Swaps in an antibody Fv against flagellar hook protein FlgE

The target is flagellar hook protein FlgE from Alphaproteobacteria: MSAVDGIYTAYLTGVAGQGMAMFVFKDGKISGADVAGLVFSGSYNITNKKLIGEVVYQMPAGSTSITGASFDQHSDNIVVPLELPEIIDPTETYRINTPIGPLNAKFVKNTGFGETDAN

The starting Fv, with each chain numbered sequentially: VH: QVQLVQSGAEVKKPGSSVKVSCKASGGNPRKNAISWVRQAPGQGLEYLGWINVYYKAKKYNEKFKGRVTITADKSTSTAYMELSSLRSEDTAVYYCARTELDSPDGDDPLDYWGQGTMVTVSS VL: DVVMTQSPLSLPVTLGQPASISCRSSQSLLEDDGTTDLYWFQQRPGQSPRRLIYKVSNRDSGVPDRFSGSGSGTDFTLKISRVEAEDVGVYYCMQDRYLPTTFGQGTKLEIK

A model of the two together, with the target as the first chain:
Amino acid sequence: MSAVDGIYTAYLTGVAGQGMAMFVFKDGKISGADVAGLVFSGSYNITNKKLIGEVVYQMPAGSTSITGASFDQHSDNIVVPLELPEIIDPTETYRINTPIGPLNAKFVKNTGFGETDAN
Amino acid sequence: QVQLVQSGAEVKKPGSSVKVSCKASGGNPRKNAISWVRQAPGQGLEYLGWINVYYKAKKYNEKFKGRVTITADKSTSTAYMELSSLRSEDTAVYYCARTELDSPDGDDPLDYWGQGTMVTVSS
Amino acid sequence: DVVMTQSPLSLPVTLGQPASISCRSSQSLLEDDGTTDLYWFQQRPGQSPRRLIYKVSNRDSGVPDRFSGSGSGTDFTLKISRVEAEDVGVYYCMQDRYLPTTFGQGTKLEIK
């Protein structure tokens, strides 16, 4: 059980707009969804006080990302590498570089899991 | 090393369309975006848009949206730019250039360029 | 659109002398992560553009160390410490902070 494990709200900003998603970090796995119904899955490890991982999703045909990228056809899996501190600061803005454009993210931990749930 | 090779020069009449190809080799296909930039004779550089060949994500300069269509063929690592309803003002050299997405410091734009494709629009 | 303004537009230089090109953006190019999306390109006569400098001050591989970039916010400079014959061409600044990507008008460097 990692101290990072929990349910988070992510507030995302890109050049073409803003978004909001929820992510579950548990037992080395990432699951999530955003307000547009995109579904995210992924994995992480804690190494040297950092969260190193990746998140995977697909963009539907006819959609536009908040990064400004648009898709005429349903995309293949988009793999977003993740490097965050083990203890995520809710006041910090984190740069997320994606293959379809950069994003800025803030993360708010809504809850932990069980005995490691401190605040 | 990334290398970009473009299709040959074209002479077109007003009102027609042109489609320029750009074949990319090298680099990480998931990170390669092909950008399109044009240069009218004696003029500067003007951005048209880009496509990630692997994911087919696209961006357009709004000035050209509706006339420009950017596509890609993942199997041949080739991007295409099609400009419709051609006018004499569209006479230019059309370049493709690579943007490496998802680099450590963010995107890494226009680090490799194709040789250019001259498109001449005349009646 | 972000307007990129270069000066001078024409730059005759004696071989071996320094050259300096100014670029000003209509908006700050500073990103939230502290990076600045300002780039310099060289276009030799009859050739495609070539990137020289990325993120204000970083030379690309194979670019001679006589080229340097500096600046912040809205004001940027490309310097050539000792101009050589091979430096003849047009130099462009470019911003990639805001969509669409925009270029300066170009500075034509010539040997006088």

Every structure and binding effect described here is predicted by computation, not measured.

What happens when the starting design, our first template, takes Y to W at heavy-chain position 55, in CDR-H2?

Prediction: Computed binding goes down sharply. The tyrosine lies against target N77, I78 and P99 and hydrogen-bonds to the N77 backbone. With tryptophan, the Fv has no reliable placement, perhaps because the larger ring does not fit.

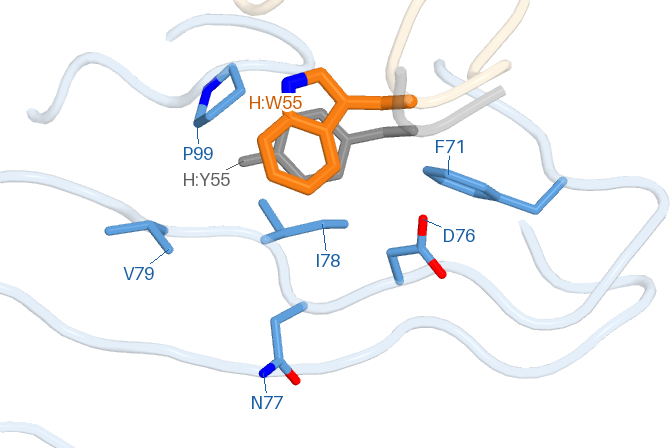
Heavy-chain Y (gray) to W (orange) at position 55, with target F71, D76, N77, I78, V79 and P99 in blue. The close-ups each come from a single predicted structure, whose polar contacts are dashed; the text follows the consensus of the predictions, so the two can differ.

And what about Y to E at heavy-chain position 55?

Prediction: This swap is predicted to destabilize the complex greatly, again leaving its arrangement uncertain. Glutamate replaces the ring with a charge, probably a poor match for nonpolar target I78 and P99. The tyrosine stays.

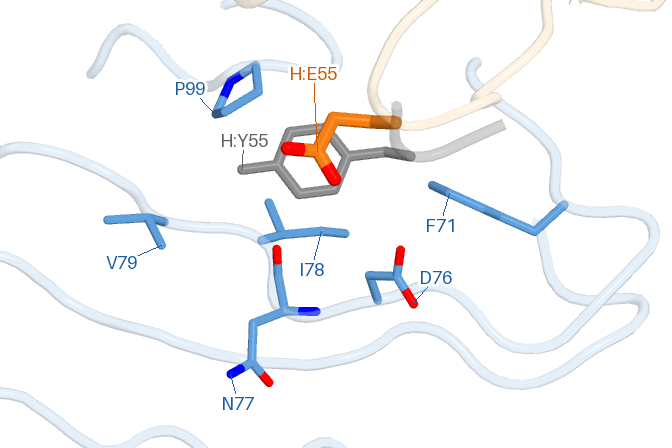
Heavy-chain Y to E at position 55, with target N77, I78 and P99.

In CDR-H3, what does P to A at heavy-chain position 104 do?

Prediction: Computed binding holds level. Proline only grazes target N97, and alanine finds no lasting partner. Elsewhere, heavy-chain K56 loses its hydrogen bond to target Q73, and light-chain K55 comes near the similarly charged target R95. The template is unchanged.

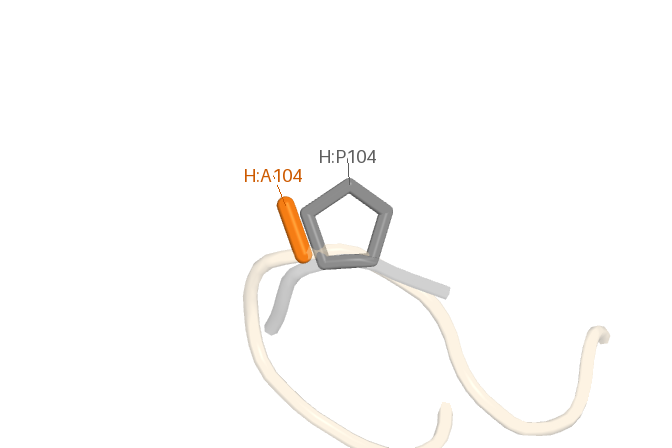
Heavy-chain P to A at position 104.

How does the same loop respond to D to G at heavy-chain position 102?

Prediction: Computed binding goes up, and the swap enters the template. Aspartate rests against target P81, N97 and T98, whereas glycine only skims these and P99. The bond from heavy-chain K56 to target Q73 also goes, so the contacts do not explain the gain. Glycine may relax the loop or avoid the cost of burying a charge.

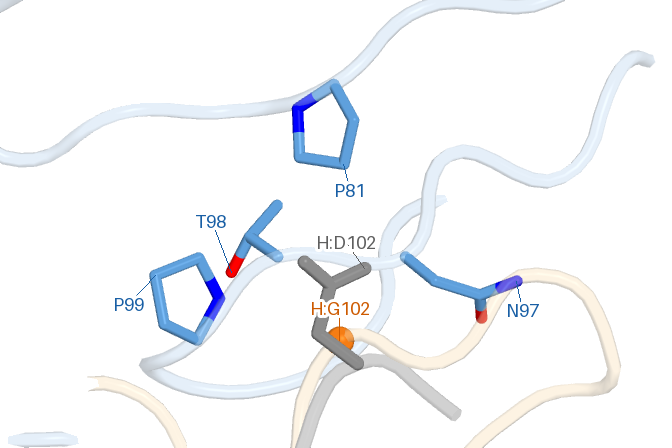
Heavy-chain D to G at position 102, with target P81, N97, T98 and P99.

What would you expect from T to E at light-chain position 35, in CDR-L1?

Prediction: The complex is predicted to be about as stable as before. Threonine sits just within reach of target R95. Glutamate could in principle pair with that arginine, but forms no persistent contact, and threonine stays.

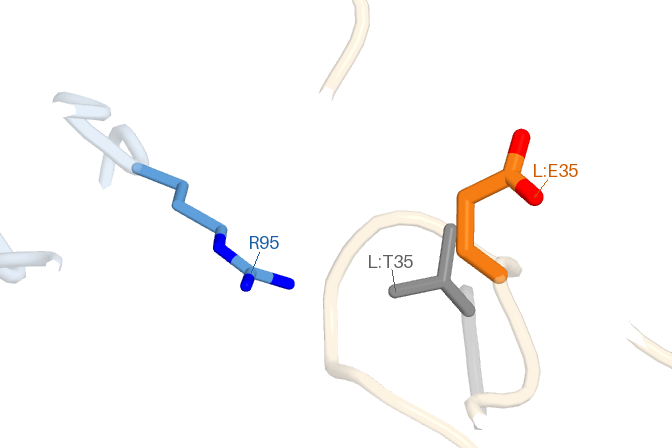
Light-chain T to E at position 35, with target R95.

Back in CDR-H2, how does N to S at heavy-chain position 52 fare?

Prediction: Computed binding hardly moves. Asparagine hydrogen-bonds to the backbone of target P99, which the shorter serine scarcely reaches, while light-chain D32 gains contact with target T93. The bond may be worth little, or its loss may be offset. The template keeps asparagine.

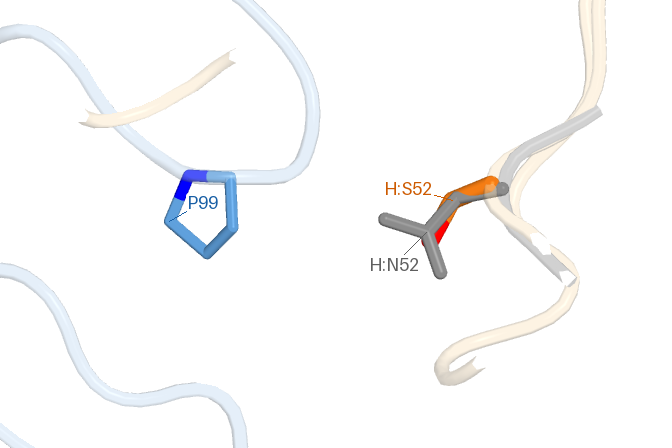
Heavy-chain N to S at position 52, with target P99.

What follows from R to F at light-chain position 97, in CDR-L3?

Prediction: Predicted stability is essentially unchanged, and the swap is set aside. Both side chains merely brush target V15, probably too lightly for their chemistry to matter.

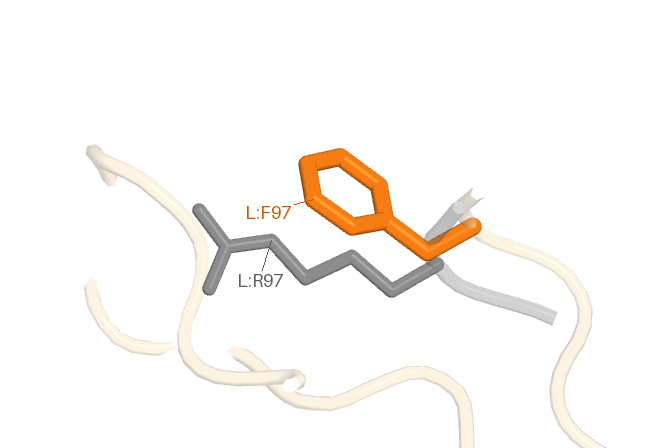
Light-chain R to F at position 97.

What does a trial of S to Q at heavy-chain position 103, in CDR-H3, give?

Prediction: Computed binding goes down, so serine remains. Either residue hydrogen-bonds through its backbone to target N97, leaving the decline unexplained by contacts. A longer side chain may be harder for the loop to accommodate.

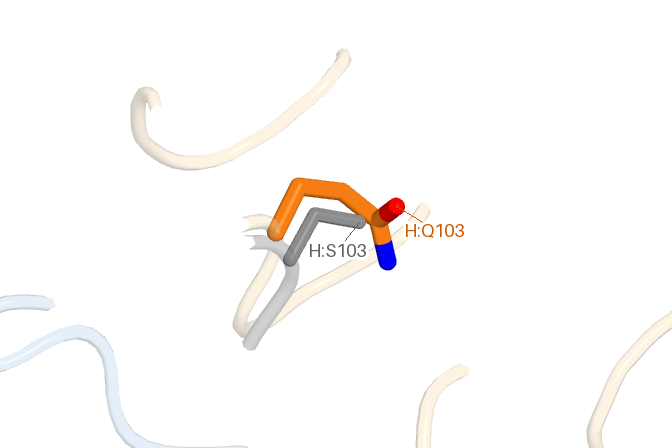
Heavy-chain S to Q at position 103.

How about A to G at heavy-chain position 57, in CDR-H2?

Prediction: The swap is predicted to stabilize the complex and joins the template. Alanine presses against target F71 and I100, while glycine lightly meets target A69, S70 and F71. Nearby, heavy-chain Y55 gains a hydrogen bond to the backbone of target V79. Removing the methyl group may let the loop settle more comfortably.

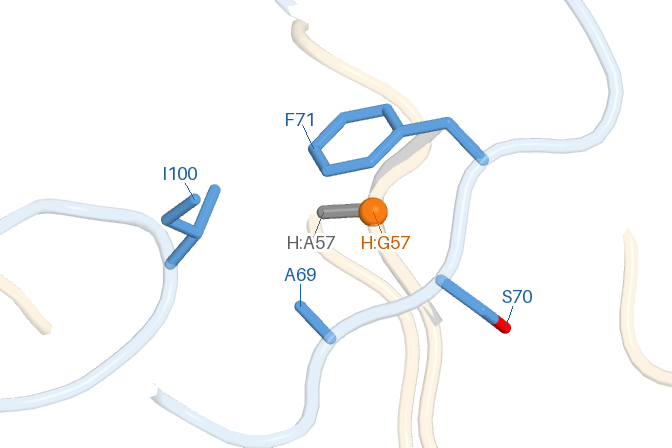
Heavy-chain A to G at position 57, with target A69, S70, F71 and I100.

Next door, what comes of K to L at heavy-chain position 58?

Prediction: Computed binding goes down steeply, and lysine stays. Leucine preserves the backbone hydrogen bonds with target S70 but cannot form lysine's salt bridge to target D72. Heavy-chain Y55, L101 and P104 also lose contacts with target V79, I100 and P81, respectively. The charge pair may therefore help seat both loops.

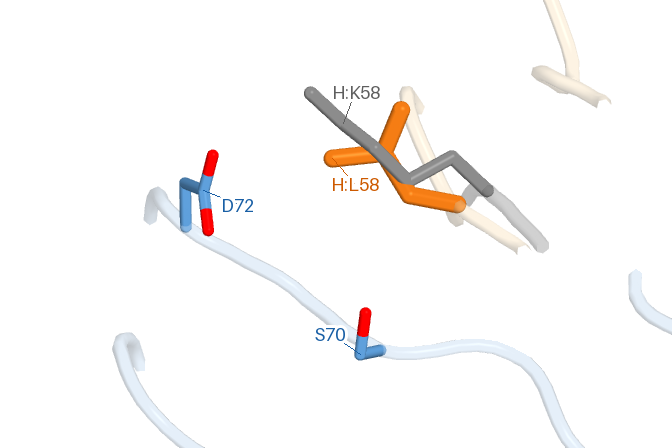
Heavy-chain K to L at position 58, with target S70 and D72.

Returning to CDR-H3, what does P to I at heavy-chain position 104 do?

Prediction: Computed binding goes up, and isoleucine is carried forward. In this template, proline contacts target P81 and makes a backbone hydrogen bond to target N97. Isoleucine gives up that bond but lies along target P81, L82 and E83. Its branched, nonpolar side chain plausibly covers surface that alanine, tried on an earlier template, cannot reach.

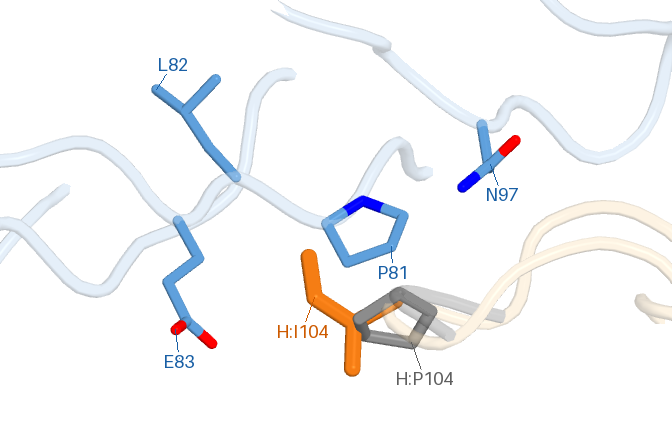
Heavy-chain P to I at position 104, with target P81, L82, E83 and N97.

What happens with G to L at heavy-chain position 57, in CDR-H2?

Prediction: Leucine is predicted to destabilize the complex severely. Glycine sits lightly beside target A69, S70 and F71, but the leucine variant has no dependable bound structure. Since alanine also trails glycine, space here is probably tight. The template retains glycine.

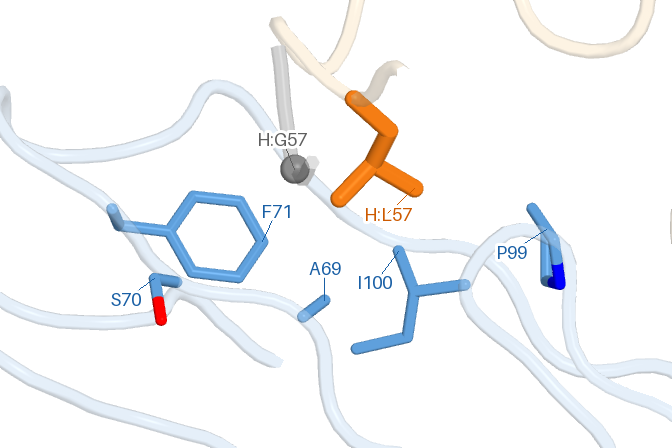
Heavy-chain G to L at position 57, with target A69, S70, F71, P99 and I100.

In CDR-L1, what is the effect of D to S at light-chain position 33?

Prediction: There is no clear shift in computed binding, so aspartate stays. In this template it has only marginal contact with target R95, while serine nestles against target T93 and R95. Light-chain E31, D32 and T35 also gain contacts, with target N104, T93 and R95, respectively. Added contacts need not improve predicted stability.

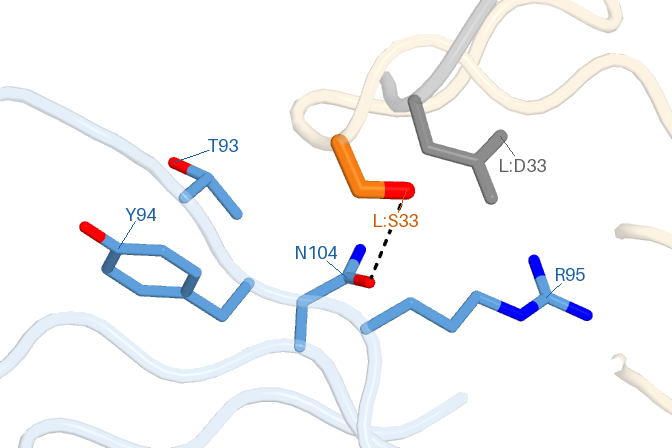
Light-chain D to S at position 33, with target T93, Y94, R95 and N104.

Where does S to Y at heavy-chain position 103, in CDR-H3, lead?

Prediction: Computed binding goes down a long way, and serine is kept. The backbone bond to target N97 survives, and heavy-chain I104 gains one too. However, heavy-chain L101 loses contact with target I100, and heavy-chain G102 loses its backbone pairing with target T98. As with glutamine, bulk may disturb the loop.

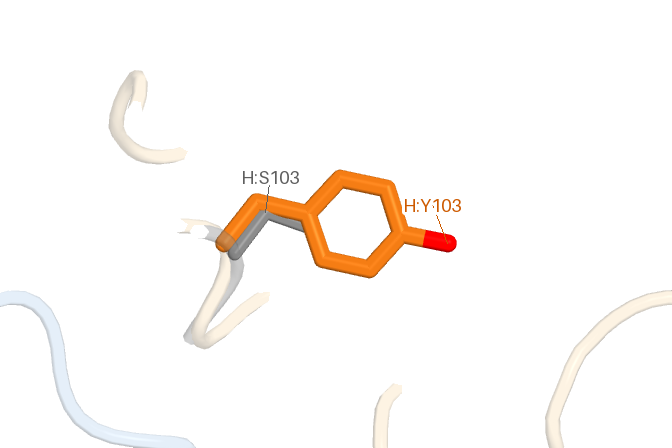
Heavy-chain S to Y at position 103.

What do you expect of E to F at light-chain position 31, in CDR-L1?

Prediction: The swap is predicted to be roughly neutral and is not adopted. Glutamate's salt bridge to target R95 disappears, and phenylalanine makes no consistent contact. Heavy-chain D107 now pairs with that arginine, which may compensate, as may new contacts from light-chain D32 and D33.

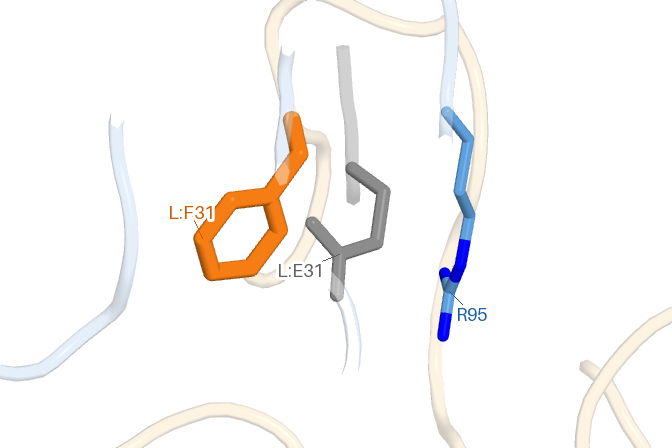
Light-chain E to F at position 31, with target R95.

And how does Y to R at heavy-chain position 54, in CDR-H2, fare?

Prediction: Arginine is predicted to destabilize the complex, so tyrosine remains. The ring leans on target D76, whereas arginine forms a salt bridge with it. That aspartate already pairs with heavy-chain framework residue K74, so another positive charge may not repay the lost ring contact.

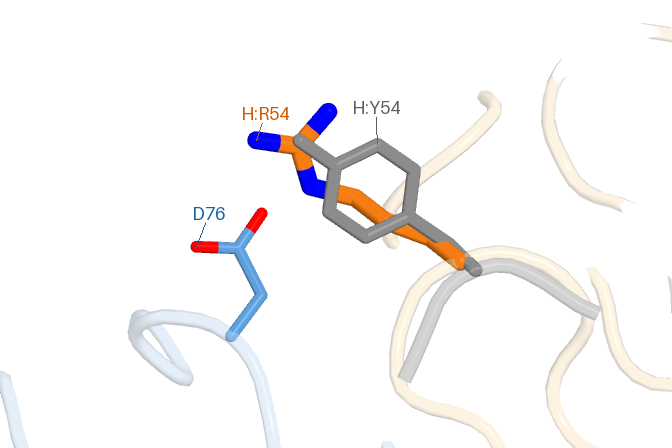
Heavy-chain Y to R at position 54, with target D76.

The best design in the series carries three heavy-chain swaps: A to G at position 57, D to G at position 102 and P to I at position 104. Its computed binding is far above that of the start, and its interface is modelled with confidence.

Its sequence: VH: QVQLVQSGAEVKKPGSSVKVSCKASGGNPRKNAISWVRQAPGQGLEYLGWINVYYKGKKYNEKFKGRVTITADKSTSTAYMELSSLRSEDTAVYYCARTELGSIDGDDPLDYWGQGTMVTVSS VL: DVVMTQSPLSLPVTLGQPASISCRSSQSLLEDDGTTDLYWFQQRPGQSPRRLIYKVSNRDSGVPDRFSGSGSGTDFTLKISRVEAEDVGVYYCMQDRYLPTTFGQGTKLEIK

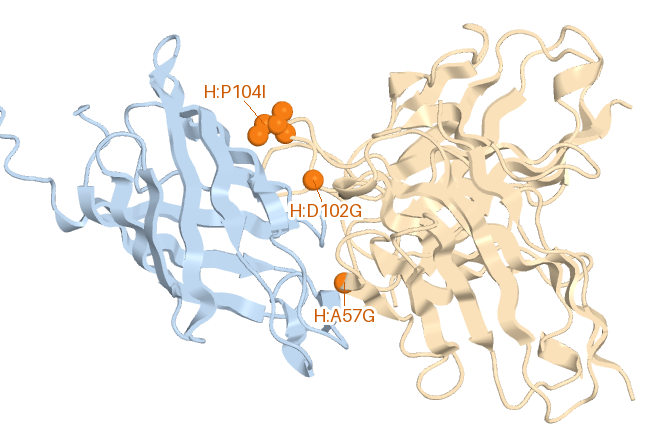
The final complex, with the target pale blue, the Fv pale orange and the swapped side chains as orange spheres.

So what does FlgE want from a binder? The predictions favor an interface carried by CDR-H2 and CDR-H3. In CDR-H2, they favor heavy-chain Y54 against target D76, heavy-chain Y55 against target N77, I78 and P99, and the positive heavy-chain K58 opposite target D72, with glycine at heavy-chain position 57. In CDR-H3, they favor small residues, heavy-chain G102 and S103, whose backbones bond to target T98 and N97. These are flanked by nonpolar heavy-chain L101 and I104, which cover target P99 and I100 and target P81 to E83, respectively.

The light-chain positions tried appear tolerant. The predictions argue against bulk at heavy-chain positions 57 and 103, giving up the salt bridge to target D72, and trading either of those tyrosines for a charge or heavy-chain Y55 for a larger ring.